# Tuning an antibody against a DUF2283 protein

Our target is a DUF2283 domain-containing protein from Actinomycetes, possibly a single domain of a longer chain. The site spans a set of strands, their neighbouring loops and the C-terminal tail, mixing acidic side chains with aromatic and aliphatic patches. Our binder is an antibody Fv. Every structure and effect here is a prediction, and no measured binding is involved.

Target sequence: METPSGTYDAEADAAYFYVVAHIGDDEAVQQEMIDRPDGYVGLDFDRQGRLLGVEVIGARAQLRAETLNALRRIDV

Starting antibody: VH: QVQLKQSGAELVRPGASVKLSCKASGYTFTEFHMNWLKKRPGQGLEWIARINPETGKGYYNENFKDKATLTAEKSSSNVYMQLSSLTSEDSAVYFCARGSGPAGSLRFRFFGVWGTGTTVTVSS VL: DIVMTQSQKFMSTSGGDRVSITCKTSQNVEKKLAWFQQKPGQSPKLLIYSASRRATGVSDRFTGSGSGTEFIFTISYAQSEDLADYFCHQSYSYPLTFGAGTKLELK

Here is the predicted structure of the unmutated complex.
Amino acid sequence: METPSGTYDAEADAAYFYVVAHIGDDEAVQQEMIDRPDGYVGLDFDRQGRLLGVEVIGARAQLRAETLNALRRIDV
Amino acid sequence: QVQLKQSGAELVRPGASVKLSCKASGYTFTEFHMNWLKKRPGQGLEWIARINPETGKGYYNENFKDKATLTAEKSSSNVYMQLSSLTSEDSAVYFCARGSGPAGSLRFRFFGVWGTGTTVTVSS
Amino acid sequence: DIVMTQSQKFMSTSGGDRVSITCKTSQNVEKKLAWFQQKPGQSPKLLIYSASRRATGVSDRFTGSGSGTEFIFTISYAQSEDLADYFCHQSYSYPLTFGAGTKLELK
């Protein structure tokens, strides 16, 4: 079984999925937002416009439970 | 439970330096940026800076870059803020607050966890 | 810097009424706006994030709305424990900035 590389902050109900292996400090300089009924999805880009990661706010409502439960908890 | 415990009140003389501490517990210390904020009576909060505890890299409000220096000690889960060349304008309550994670995101959505606050009084 | 303006410095309640506090921003902050409550001698408490989402454990009496440059925070049934300072915060860009606050007082 393959699961996405990512984290979950249950306090914020926010998940983050890495598109690249590592995001350095200050690398993500632009975010584009997609409004959703139960939150939003943010796309983080570097200075060259390349996608670095995906943020999901309202993660409990927007992600399948098995996906959410597989994410590494960072709020504990 | 997630907690941020700050060091006790400081009474200091003008021109001195002071080092404030913020001890984190109940979560993975290196996964979140730590922030410091200043509150003076009758004024809004001022954001001073944030630090990535994993790398030790700070990012500072321009107004505080010559005033404040942030460091992190991973072994004790402590973040420190040193304030230098103190004047009466530095008398305030200072808060640490857990910011957004993970590292690399410019977005930090909110400060959900706050320290207890440290009062600094600079005697005239 | 993004200036956060709360034009009401004080609001009064006799209890049980609806209280609304406004926050205007000098630039579009999308929905990256939060509302905090702070009581004397205490740390700020997050109530609303992302303009309209309640933080964990926050009563549904507290609501937020708006986007862009105008935001409203509402208490549907003001109670004595709601007497506090309320301020907005933008997380759209650095430096992070805060409103000066609106103090909710008893009539």
């Amino acid at each position: 079984m393959e699961t996405p590389s990512g984290t979950y902050d249950a306090e914020a109900d926010a998940a983050y999925f890495y598109v690249v292996a590592h995001i350095g400090d200050d690398e993500a300089v632009q975010q584009e937002m997609i409004d959703r009924p139960d939150g939003y999805v943010g796309l983080d880009f570097d200075r060259q416009g390349r996608l670095l990661g995906v943020e999901v706010i309202g993660a409990r409502a927007q992600l399948r439970a098995e996906t959410l439960n597989a994410l590494r908890r960072i709020d504990v | 439970q997630v907690q941020l415990k700050q060091s006790g009140a400081e009474l200091v003389r003008p021109g001195a330096s002071v080092k404030l501490s913020c001890k984190a517990s109940g979560y993975t210390f290196t996964e979140f940026h730590m922030n410091w904020l200043k509150k003076r009576p009758g004024q809004g909060l001022e954001w001073i800076a944030r630090i990535n505890p994993e790398t030790g890299k700070g990012y500072y409000n321009e107004n505080f870059k010559d005033k404040a220096t942030l460091t992190a000690e991973k072994s004790s889960s402590n973040v420190y803020m040193q304030l230098s060349s103190l004047t009466s304008e530095d008398s305030a309550v200072y808060f640490c607050a857990r910011g957004s994670g993970p590292a690399g995101s410019l977005r930090f959505r909110f400060f959900g966890v706050w320290g207890t606050g440290t009062t600094v009084t600079v005697s005239s | 810097d993004i200036v956060m303006t709360q034009s009401q410095k004080f609001m009064s309640t006799s209890g049980g009424d609806r209280v609304s506090i406004t926050c205007k921003t000098s630039q579009n902050v999308e929905k990256k706006l939060a509302w905090f409550q702070q009581k004397p001698g205490q740390s700020p408490k997050l109530l609303i994030y992302s303009a309209s989402r309640r933080a964990t454990g926050v009563s549904d009496r507290f609501t937020g709305s708006g986007s862009g440059t105008e935001f409203i925070f509402t208490i549907s049934y003001a109670q004595s424990e709601d007497l506090a300072d309320y301020f907005c915060h933008q997380s759209y860009s650095y430096p992070l900035t805060f409103g000066a606050g609106t103090k909710l007082e008893l009539k």

H: and L: mark the antibody's heavy and light chains, each numbered sequentially, and residues without a prefix belong to the target.

At the start, CDR-H1 lies along the tail, where H:Thr28 makes a backbone hydrogen bond with Val76 and H:Glu31 pairs with Arg72. CDR-H2 meets Asp25 and Asp26, CDR-H3 reaches across the strands, and the light chain touches Ala12, Met33 and Ile57, among others. We compare each variant with the baseline, meaning the best design so far.

## 1. H:R107H/L:K32P

With H:R107H/L:K32P on the binder, predicted affinity roughly matches the baseline. Histidine gives up the arginine's salt bridge to Glu55 but rests against Gln31 and Met33. Proline keeps the lysine's contact with Met33 and loses its hydrogen bond to Gln31. New packing elsewhere, including H:Phe108 against Glu55, may compensate. We keep the starting design.

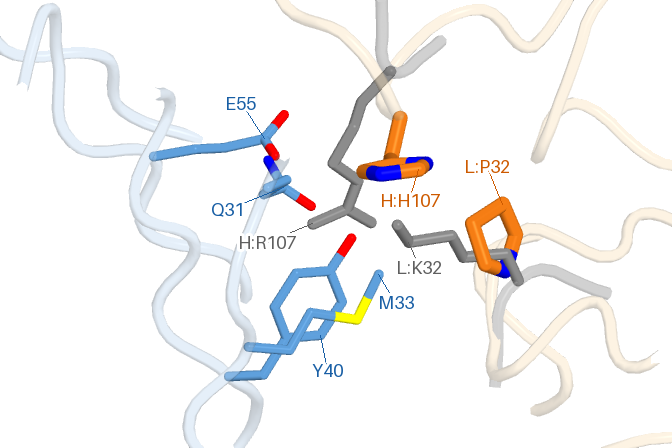
H:R107H/L:K32P near Gln31, Met33 and Glu55, with old side chains in gray, new ones in orange and target residues in blue. The close-ups each come from a single predicted structure, whose polar contacts are dashed; the text counts only contacts that most of the models share.

## 2. H:T28S/H:F32Y/H:H33Y

The H:T28S/H:F32Y/H:H33Y variant's predicted affinity rises above the baseline. All three mutations are in CDR-H1. H:Ser28 extends the threonine's backbone pairing with Val76 to Ile74, and its hydroxyl also bonds to the tail's backbone. H:Tyr32 stays against Ile74 and now hydrogen-bonds to Asp9. H:Tyr33 both packs against and bonds to Asp25, which histidine only grazed. Meanwhile, H:Arg98 switches partners from Glu11 to Asp9.

Tyrosine plausibly suits these spots because it offers a ring for packing and a donor for a carboxylate. We cannot divide the credit, and all three mutations go forward.

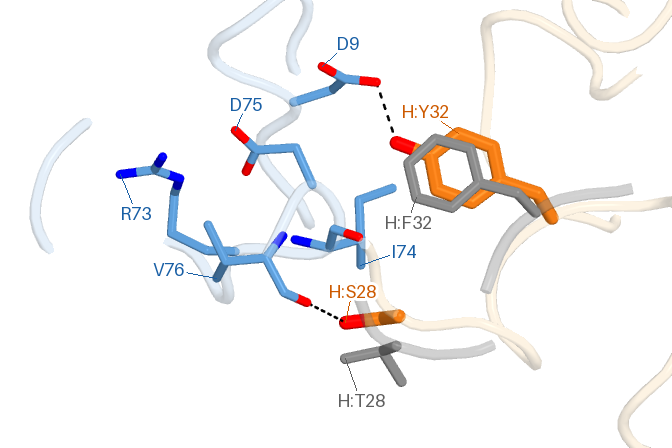
H:F32Y and H:T28S beside Asp9, Ile74, Asp75 and Val76.

## 3. H:Y32F/H:Y33F

Introduced into the baseline, H:Y32F/H:Y33F loosens predicted binding. The rings still touch the target, but without hydroxyls they cannot hydrogen-bond to Asp9 and Asp25, and the pose shifts. This suggests that at least one hydroxyl helps, though we cannot say which. The tyrosines stay.

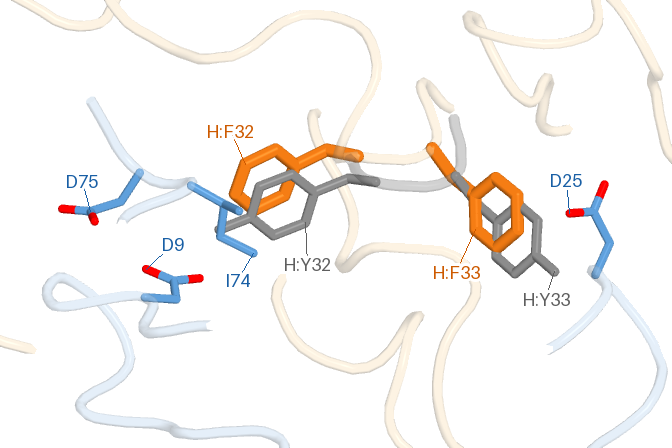
H:Y32F/H:Y33F with Asp9, Asp25, Ile74 and Asp75.

## 4. H:Y59R/H:R98Y

For H:Y59R/H:R98Y, computed affinity is about equal to the baseline. In CDR-H2, arginine turns a glancing contact with Asp26 into a salt bridge. In CDR-H3, tyrosine surrenders the bridge to Asp9 and finds no lasting partner. The gain and loss may simply cancel, and the baseline stands.

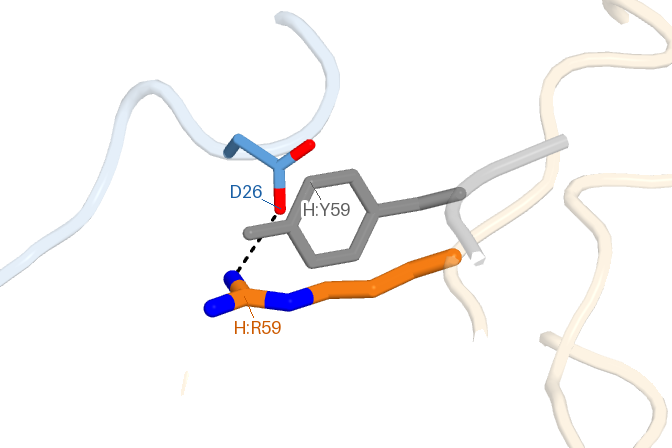
H:Y59R next to Asp26.

## 5. H:G26R/H:S28Y/H:F110K

The H:G26R/H:S28Y/H:F110K variant's modelled affinity sinks far below the baseline. H:Tyr28 leans on Ile74 and Val76, but the serine's hydrogen bonds to the tail are gone. H:Arg26 only brushes Val76, much as glycine did, and H:110 has no stable target contact either way. The lost backbone pairing is the most visible suspect, although the other mutations could disturb their loops.

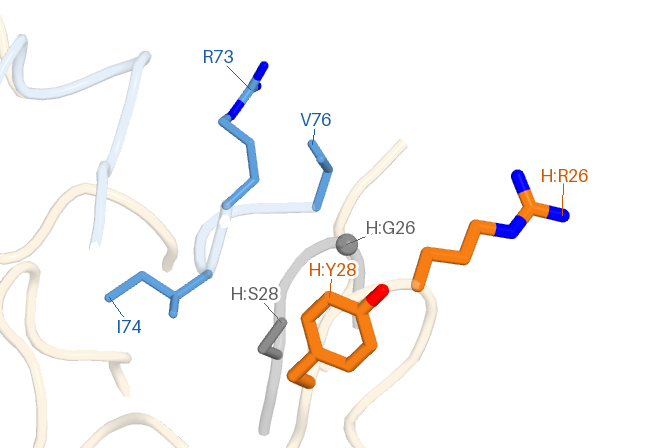
H:S28Y and H:G26R alongside Arg73, Ile74 and Val76.

## 6. H:Y32I/H:P102Y

Built into the baseline, H:Y32I/H:P102Y is predicted to weaken binding. Isoleucine keeps the Ile74 contact but cannot bond to Asp9. In CDR-H3, tyrosine meets Tyr18, whereas proline sat against Tyr16 and Ile74. H:Ser28 and H:Glu31 also slip off Ile74, so a looser hold on the tail may explain the drop.

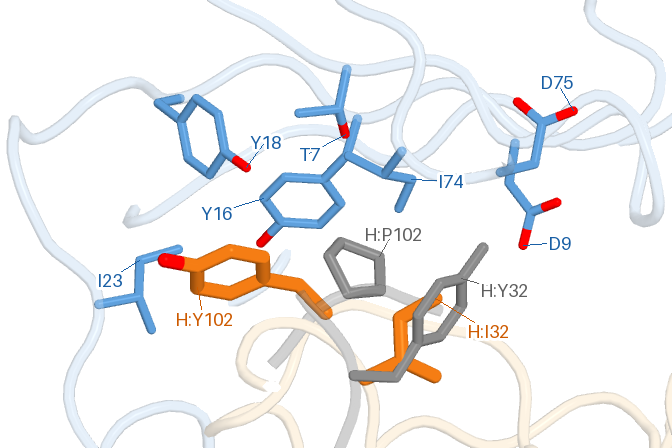
H:P102Y and H:Y32I among Asp9, Tyr16, Tyr18 and Ile74.

## 7. H:G26L/H:S100L/L:R53S

With H:G26L/H:S100L/L:R53S, expected affinity falls far below the baseline. Previously, H:Gly26 skimmed the tail, H:Ser100 skimmed Asp9 and Ala12, and L:Arg53 lay against Tyr40. This variant yields no reliable pose, so we have no new contacts to read. Crowding by the leucines is one possibility.

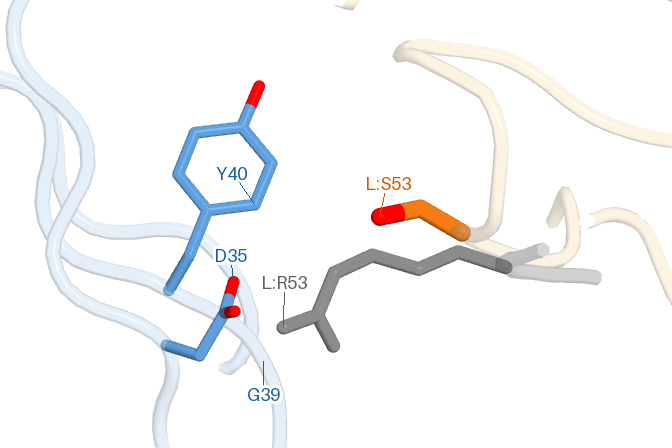
L:R53S near Asp35, Gly39 and Tyr40.

## 8. H:Y33W/H:N52Q/H:S105P

The H:Y33W/H:N52Q/H:S105P variant's predicted affinity drops below the baseline. Tryptophan still covers Asp25 but loses the hydrogen bond, and the longer glutamine at H:52 lets go of Asp25 altogether. H:Tyr59 steps in to bond with that aspartate. Proline at H:105 touches Ile23 where serine touched Tyr16, and H:Ser28 loses its backbone bond with Ile74. Any of these rearrangements could contribute.

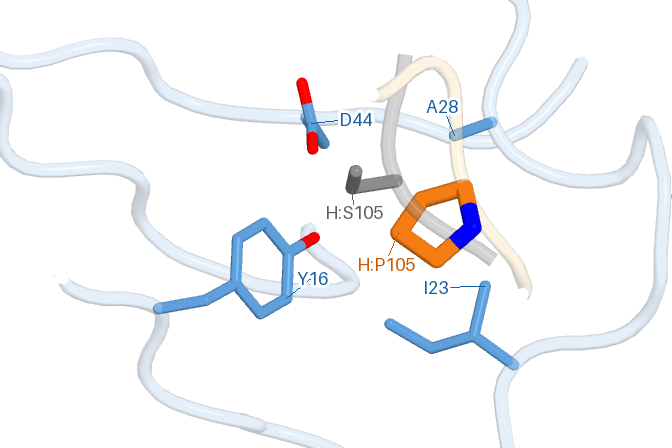
H:S105P with Tyr16, Ile23, Ala28 and Asp44.

## 9. H:E31D/L:R53N

Engineered into the baseline, H:E31D/L:R53N tightens predicted binding. The shorter H:Asp31 keeps both the salt bridge to Arg72 and the contact with Ile74. In CDR-L2, asparagine lies against Tyr40 as arginine did, and the framework residue L:Tyr49 now joins it there.

Perhaps the shorter side chains fit more snugly, but the contacts explain little, since some around Asp25 and Val76 are lost. Both mutations enter the baseline.

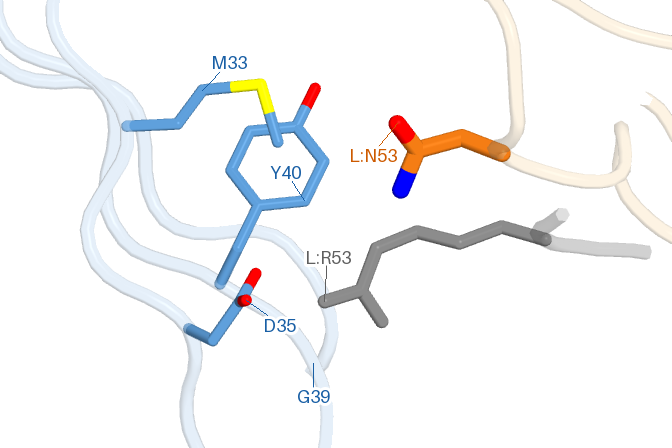
L:R53N beside Met33, Asp35 and Tyr40.

## 10. H:G26I/H:D31E/H:S105P

Variant H:G26I/H:D31E/H:S105P has a computed affinity far below the baseline. H:Ile26 scarcely reaches Val76, H:Glu31 makes the same contacts as aspartate, and H:Pro105 leaves Tyr16 without finding another partner. The pose moves, breaking the backbone bond between H:Ser28 and Val76.

Glutamate served in earlier baselines, so suspicion falls more on the others. Glycine allows backbone angles that larger residues resist, while proline restricts them, and either change might reshape a loop.

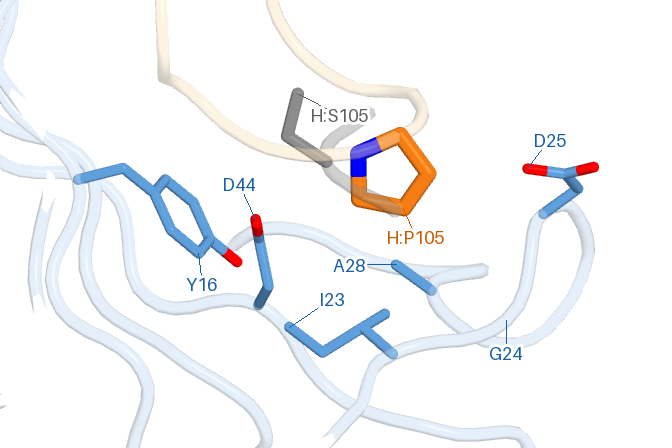
H:S105P near Tyr16, Ile23, Asp25 and Ala28.

## 11. H:S28W/L:Y49L

The H:S28W/L:Y49L variant's expected affinity sinks far below the baseline. Tryptophan lies against Arg72 and abandons the backbone pairing with Ile74 and Val76. L:Leu49 touches Ala12 and Ile57 in place of Tyr40. The antibody shifts, and H:Tyr32 loses Asp9. Once again, a large ring at H:28 seems incompatible with close pairing to the tail, though the light-chain mutation may share the blame.

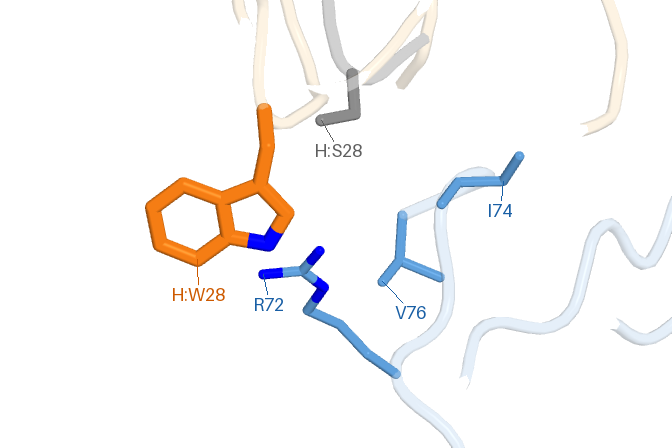
H:S28W with Arg72, Ile74 and Val76.

## 12. H:Y27E/L:T56V

Placed in the baseline, H:Y27E/L:T56V greatly loosens modelled binding. L:Val56 settles against Glu11 and Ala12, which threonine only brushed. H:Glu27 loses the tyrosine's packing against Asp75 and takes over the backbone bond to Val76, leaving H:Ser28 to bond with the tail through its side chain. The altered pairing, along with added negative charge near an acidic tail, could account for the loss.

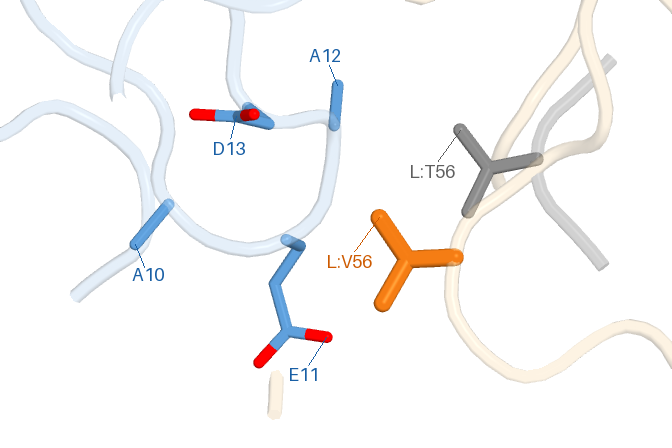
L:T56V next to Glu11 and Ala12.

## 13. H:S28N/H:S105F/L:Y49A

With H:S28N/H:S105F/L:Y49A, predicted affinity is lower than the baseline. H:Phe105 exchanges the serine's Tyr16 contact for a broad patch of Ala28, Gln30, Gln31 and Asp44. However, H:Asn28 loses the backbone pairing, L:Ala49 no longer reaches Tyr40, and the pose changes. H:Leu106 also comes off Ala28, so the phenylalanine may partly be displacing its neighbour.

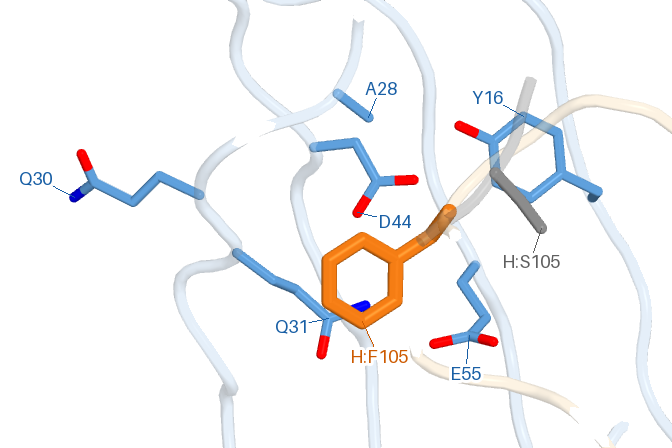
H:S105F among Tyr16, Ala28, Gln30, Gln31 and Asp44.

## 14. H:A103Y/L:T56H

The H:A103Y/L:T56H variant's computed affinity falls below the baseline. Both positions remain marginal: tyrosine grazes Tyr16, Tyr18 and Ile23 where alanine grazed Tyr18, and histidine grazes Glu11. As the pose shifts, H:Leu106 loses Gln30 and Gln31, and H:Tyr33 stops packing against Asp25. The extra bulk appears to disturb existing contacts without making firm ones of its own.

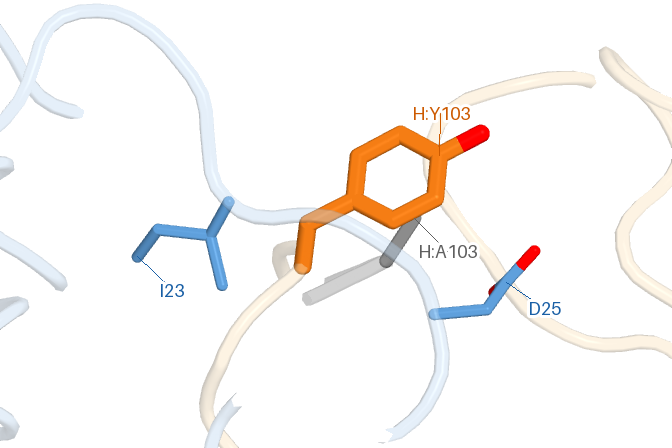
H:A103Y near Ile23 and Asp25.

## 15. H:Y33Q/L:Y49L

Introduced into the baseline, H:Y33Q/L:Y49L sharply weakens predicted binding. Glutamine keeps the hydrogen bond to Asp25 but loses the ring's packing, and leucine moves from Tyr40 to Ile57. In the shifted pose, CDR-H3 gives up packing against Gln30, Gln31 and Glu55. Alongside variants 3 and 8, this hints that H:33 needs both ring and hydroxyl, though L:Y49L also featured in an earlier large drop.

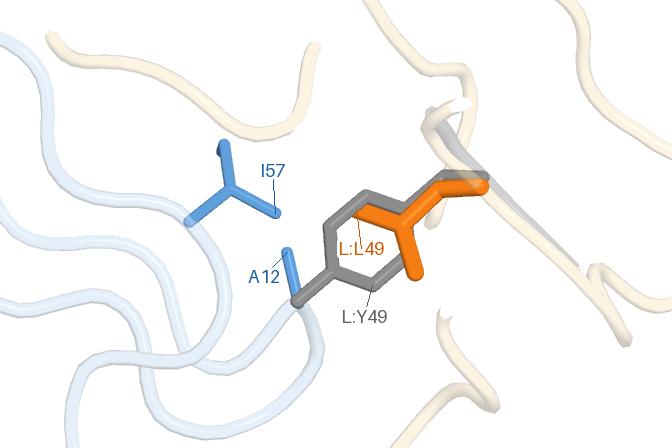
L:Y49L with Ala12 and Ile57, the old binder laid onto the new pose.

## 16. H:Y32I/H:R107S

For H:Y32I/H:R107S, modelled affinity is about level with the baseline. Isoleucine again keeps Ile74 and loses Asp9. Serine still touches Glu55, but the salt bridge and the Ile57 contact disappear. The pose adjusts, with H:Asn52 and H:Thr55 gaining contacts to Asp25 while the light chain loses packing against Tyr40.

The contacts don't readily explain a tie. It does suggest that neither the H:32 hydroxyl nor the H:107 salt bridge is indispensable. The baseline is unchanged.

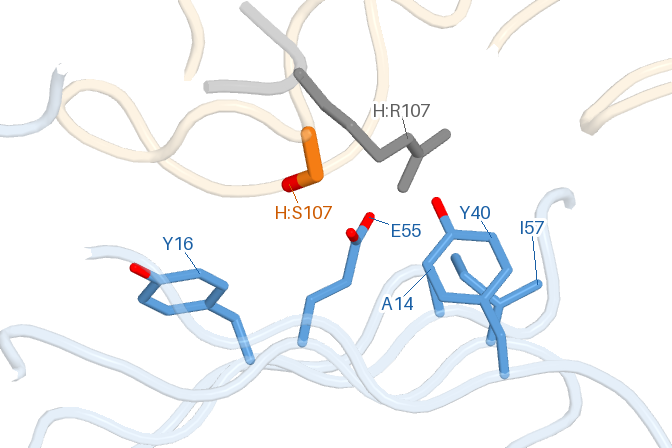
H:R107S beside Tyr16, Tyr40, Glu55 and Ile57.

## 17. H:S28G/H:N52E

The H:S28G/H:N52E variant's predicted affinity sinks far below the baseline, and no dependable pose emerges. Glycine might make the segment that pairs with Ile74 and Val76 too flexible. Glutamate replaces an asparagine lying just beside Asp25, where like charges could repel. Without a pose, both explanations remain conjecture.

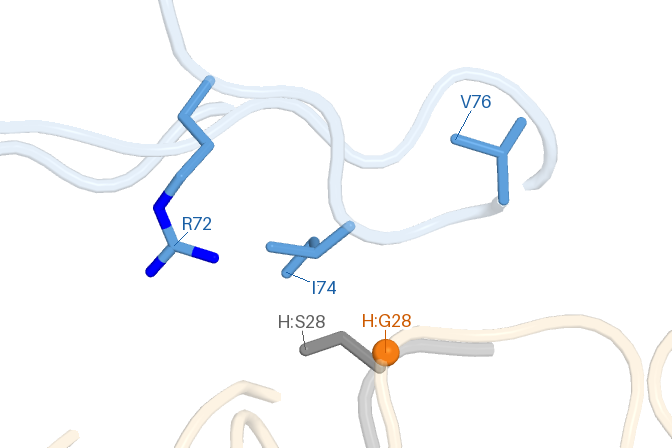
H:S28G near Arg72, Ile74 and Val76.

## 18. H:L106I/H:F108S

Engineered into the baseline, H:L106I/H:F108S greatly tightens predicted binding. Like leucine, H:Ile106 nestles against Ala28, Val29, Gln30, Gln31 and Asp44, with a backbone hydrogen bond to Asp44. H:108 has no lasting target contact before or after.

The new contacts appear elsewhere: H:Arg109 bonds to the backbone of Ala28, and L:Lys32 to that of Val29. The branched isoleucine, the removal of a bulky ring, or both may let CDR-H3 seat better. We keep both mutations.

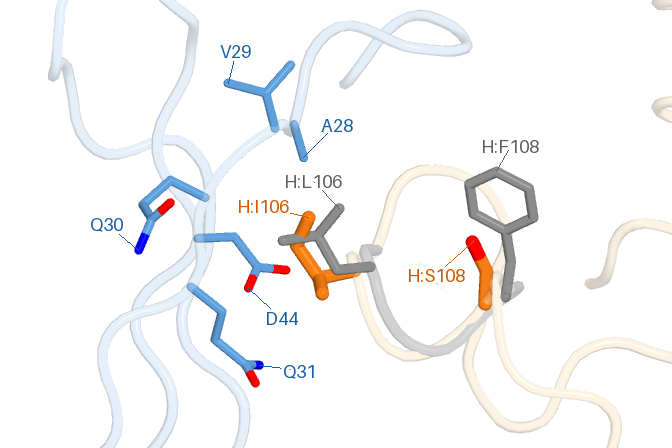
H:L106I/H:F108S with Ala28, Val29, Gln30, Gln31 and Asp44.

## What this target wants

Variant 18 is our best design overall, with a confidently modelled interface and predicted binding far stronger than at the start. It carries H:T28S/H:E31D/H:F32Y/H:H33Y/H:L106I/H:F108S/L:R53N.

Final antibody: VH: QVQLKQSGAELVRPGASVKLSCKASGYSFTDYYMNWLKKRPGQGLEWIARINPETGKGYYNENFKDKATLTAEKSSSNVYMQLSSLTSEDSAVYFCARGSGPAGSIRSRFFGVWGTGTTVTVSS VL: DIVMTQSQKFMSTSGGDRVSITCKTSQNVEKKLAWFQQKPGQSPKLLIYSASNRATGVSDRFTGSGSGTEFIFTISYAQSEDLADYFCHQSYSYPLTFGAGTKLELK

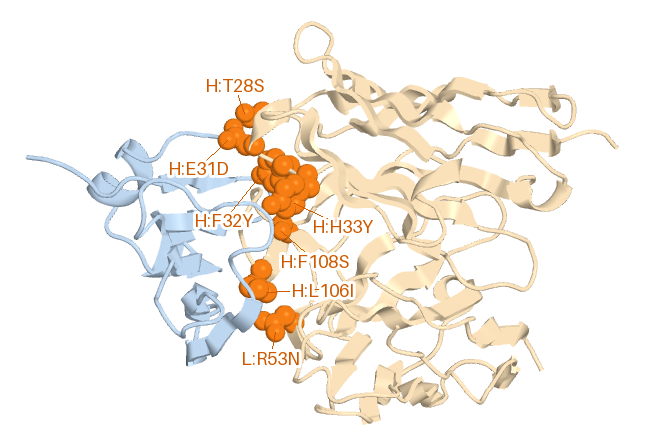
The final complex, with the target in pale blue, the binder in pale orange and side chains that differ from the start as orange spheres.

Along the tail, the predictions favor serine at H:28, pairing its backbone with Ile74 and Val76. They favor keeping glycine at H:26, tyrosine at H:27 against Asp75, and a short acid at H:31 facing Arg72.

At the target's aspartates, they favor hydrogen-bond donors and positive charge: H:Tyr33 and H:Asn52 at Asp25, H:Arg50 at Asp26, and H:Tyr32 and H:Arg98 at Asp9. H:Tyr32, H:Arg98 and the Glu55 partner H:Arg107 look negotiable, since each is replaced in a variant that ties.

Across the strands, the favored design places compact H:Pro102 and H:Ser105 against Tyr16, and aliphatic H:Ile106 against the Ala28 to Gln31 stretch and Asp44, with a small residue at H:108. H:Arg109 and L:Lys32 bond to the target's backbone, while L:Tyr49 and L:Asn53 cover Tyr40.

The predictions argue against replacing H:Gly26 or H:Tyr33, bulk at H:28 or the tip of CDR-H3, proline at H:105, acids at H:27 or H:52, and losing the ring at L:49. Because these mutations all come in combinations, each warning is an inference. Overall, the predictions favor modest changes that preserve the backbone pairing with the tail and the seating of CDR-H3.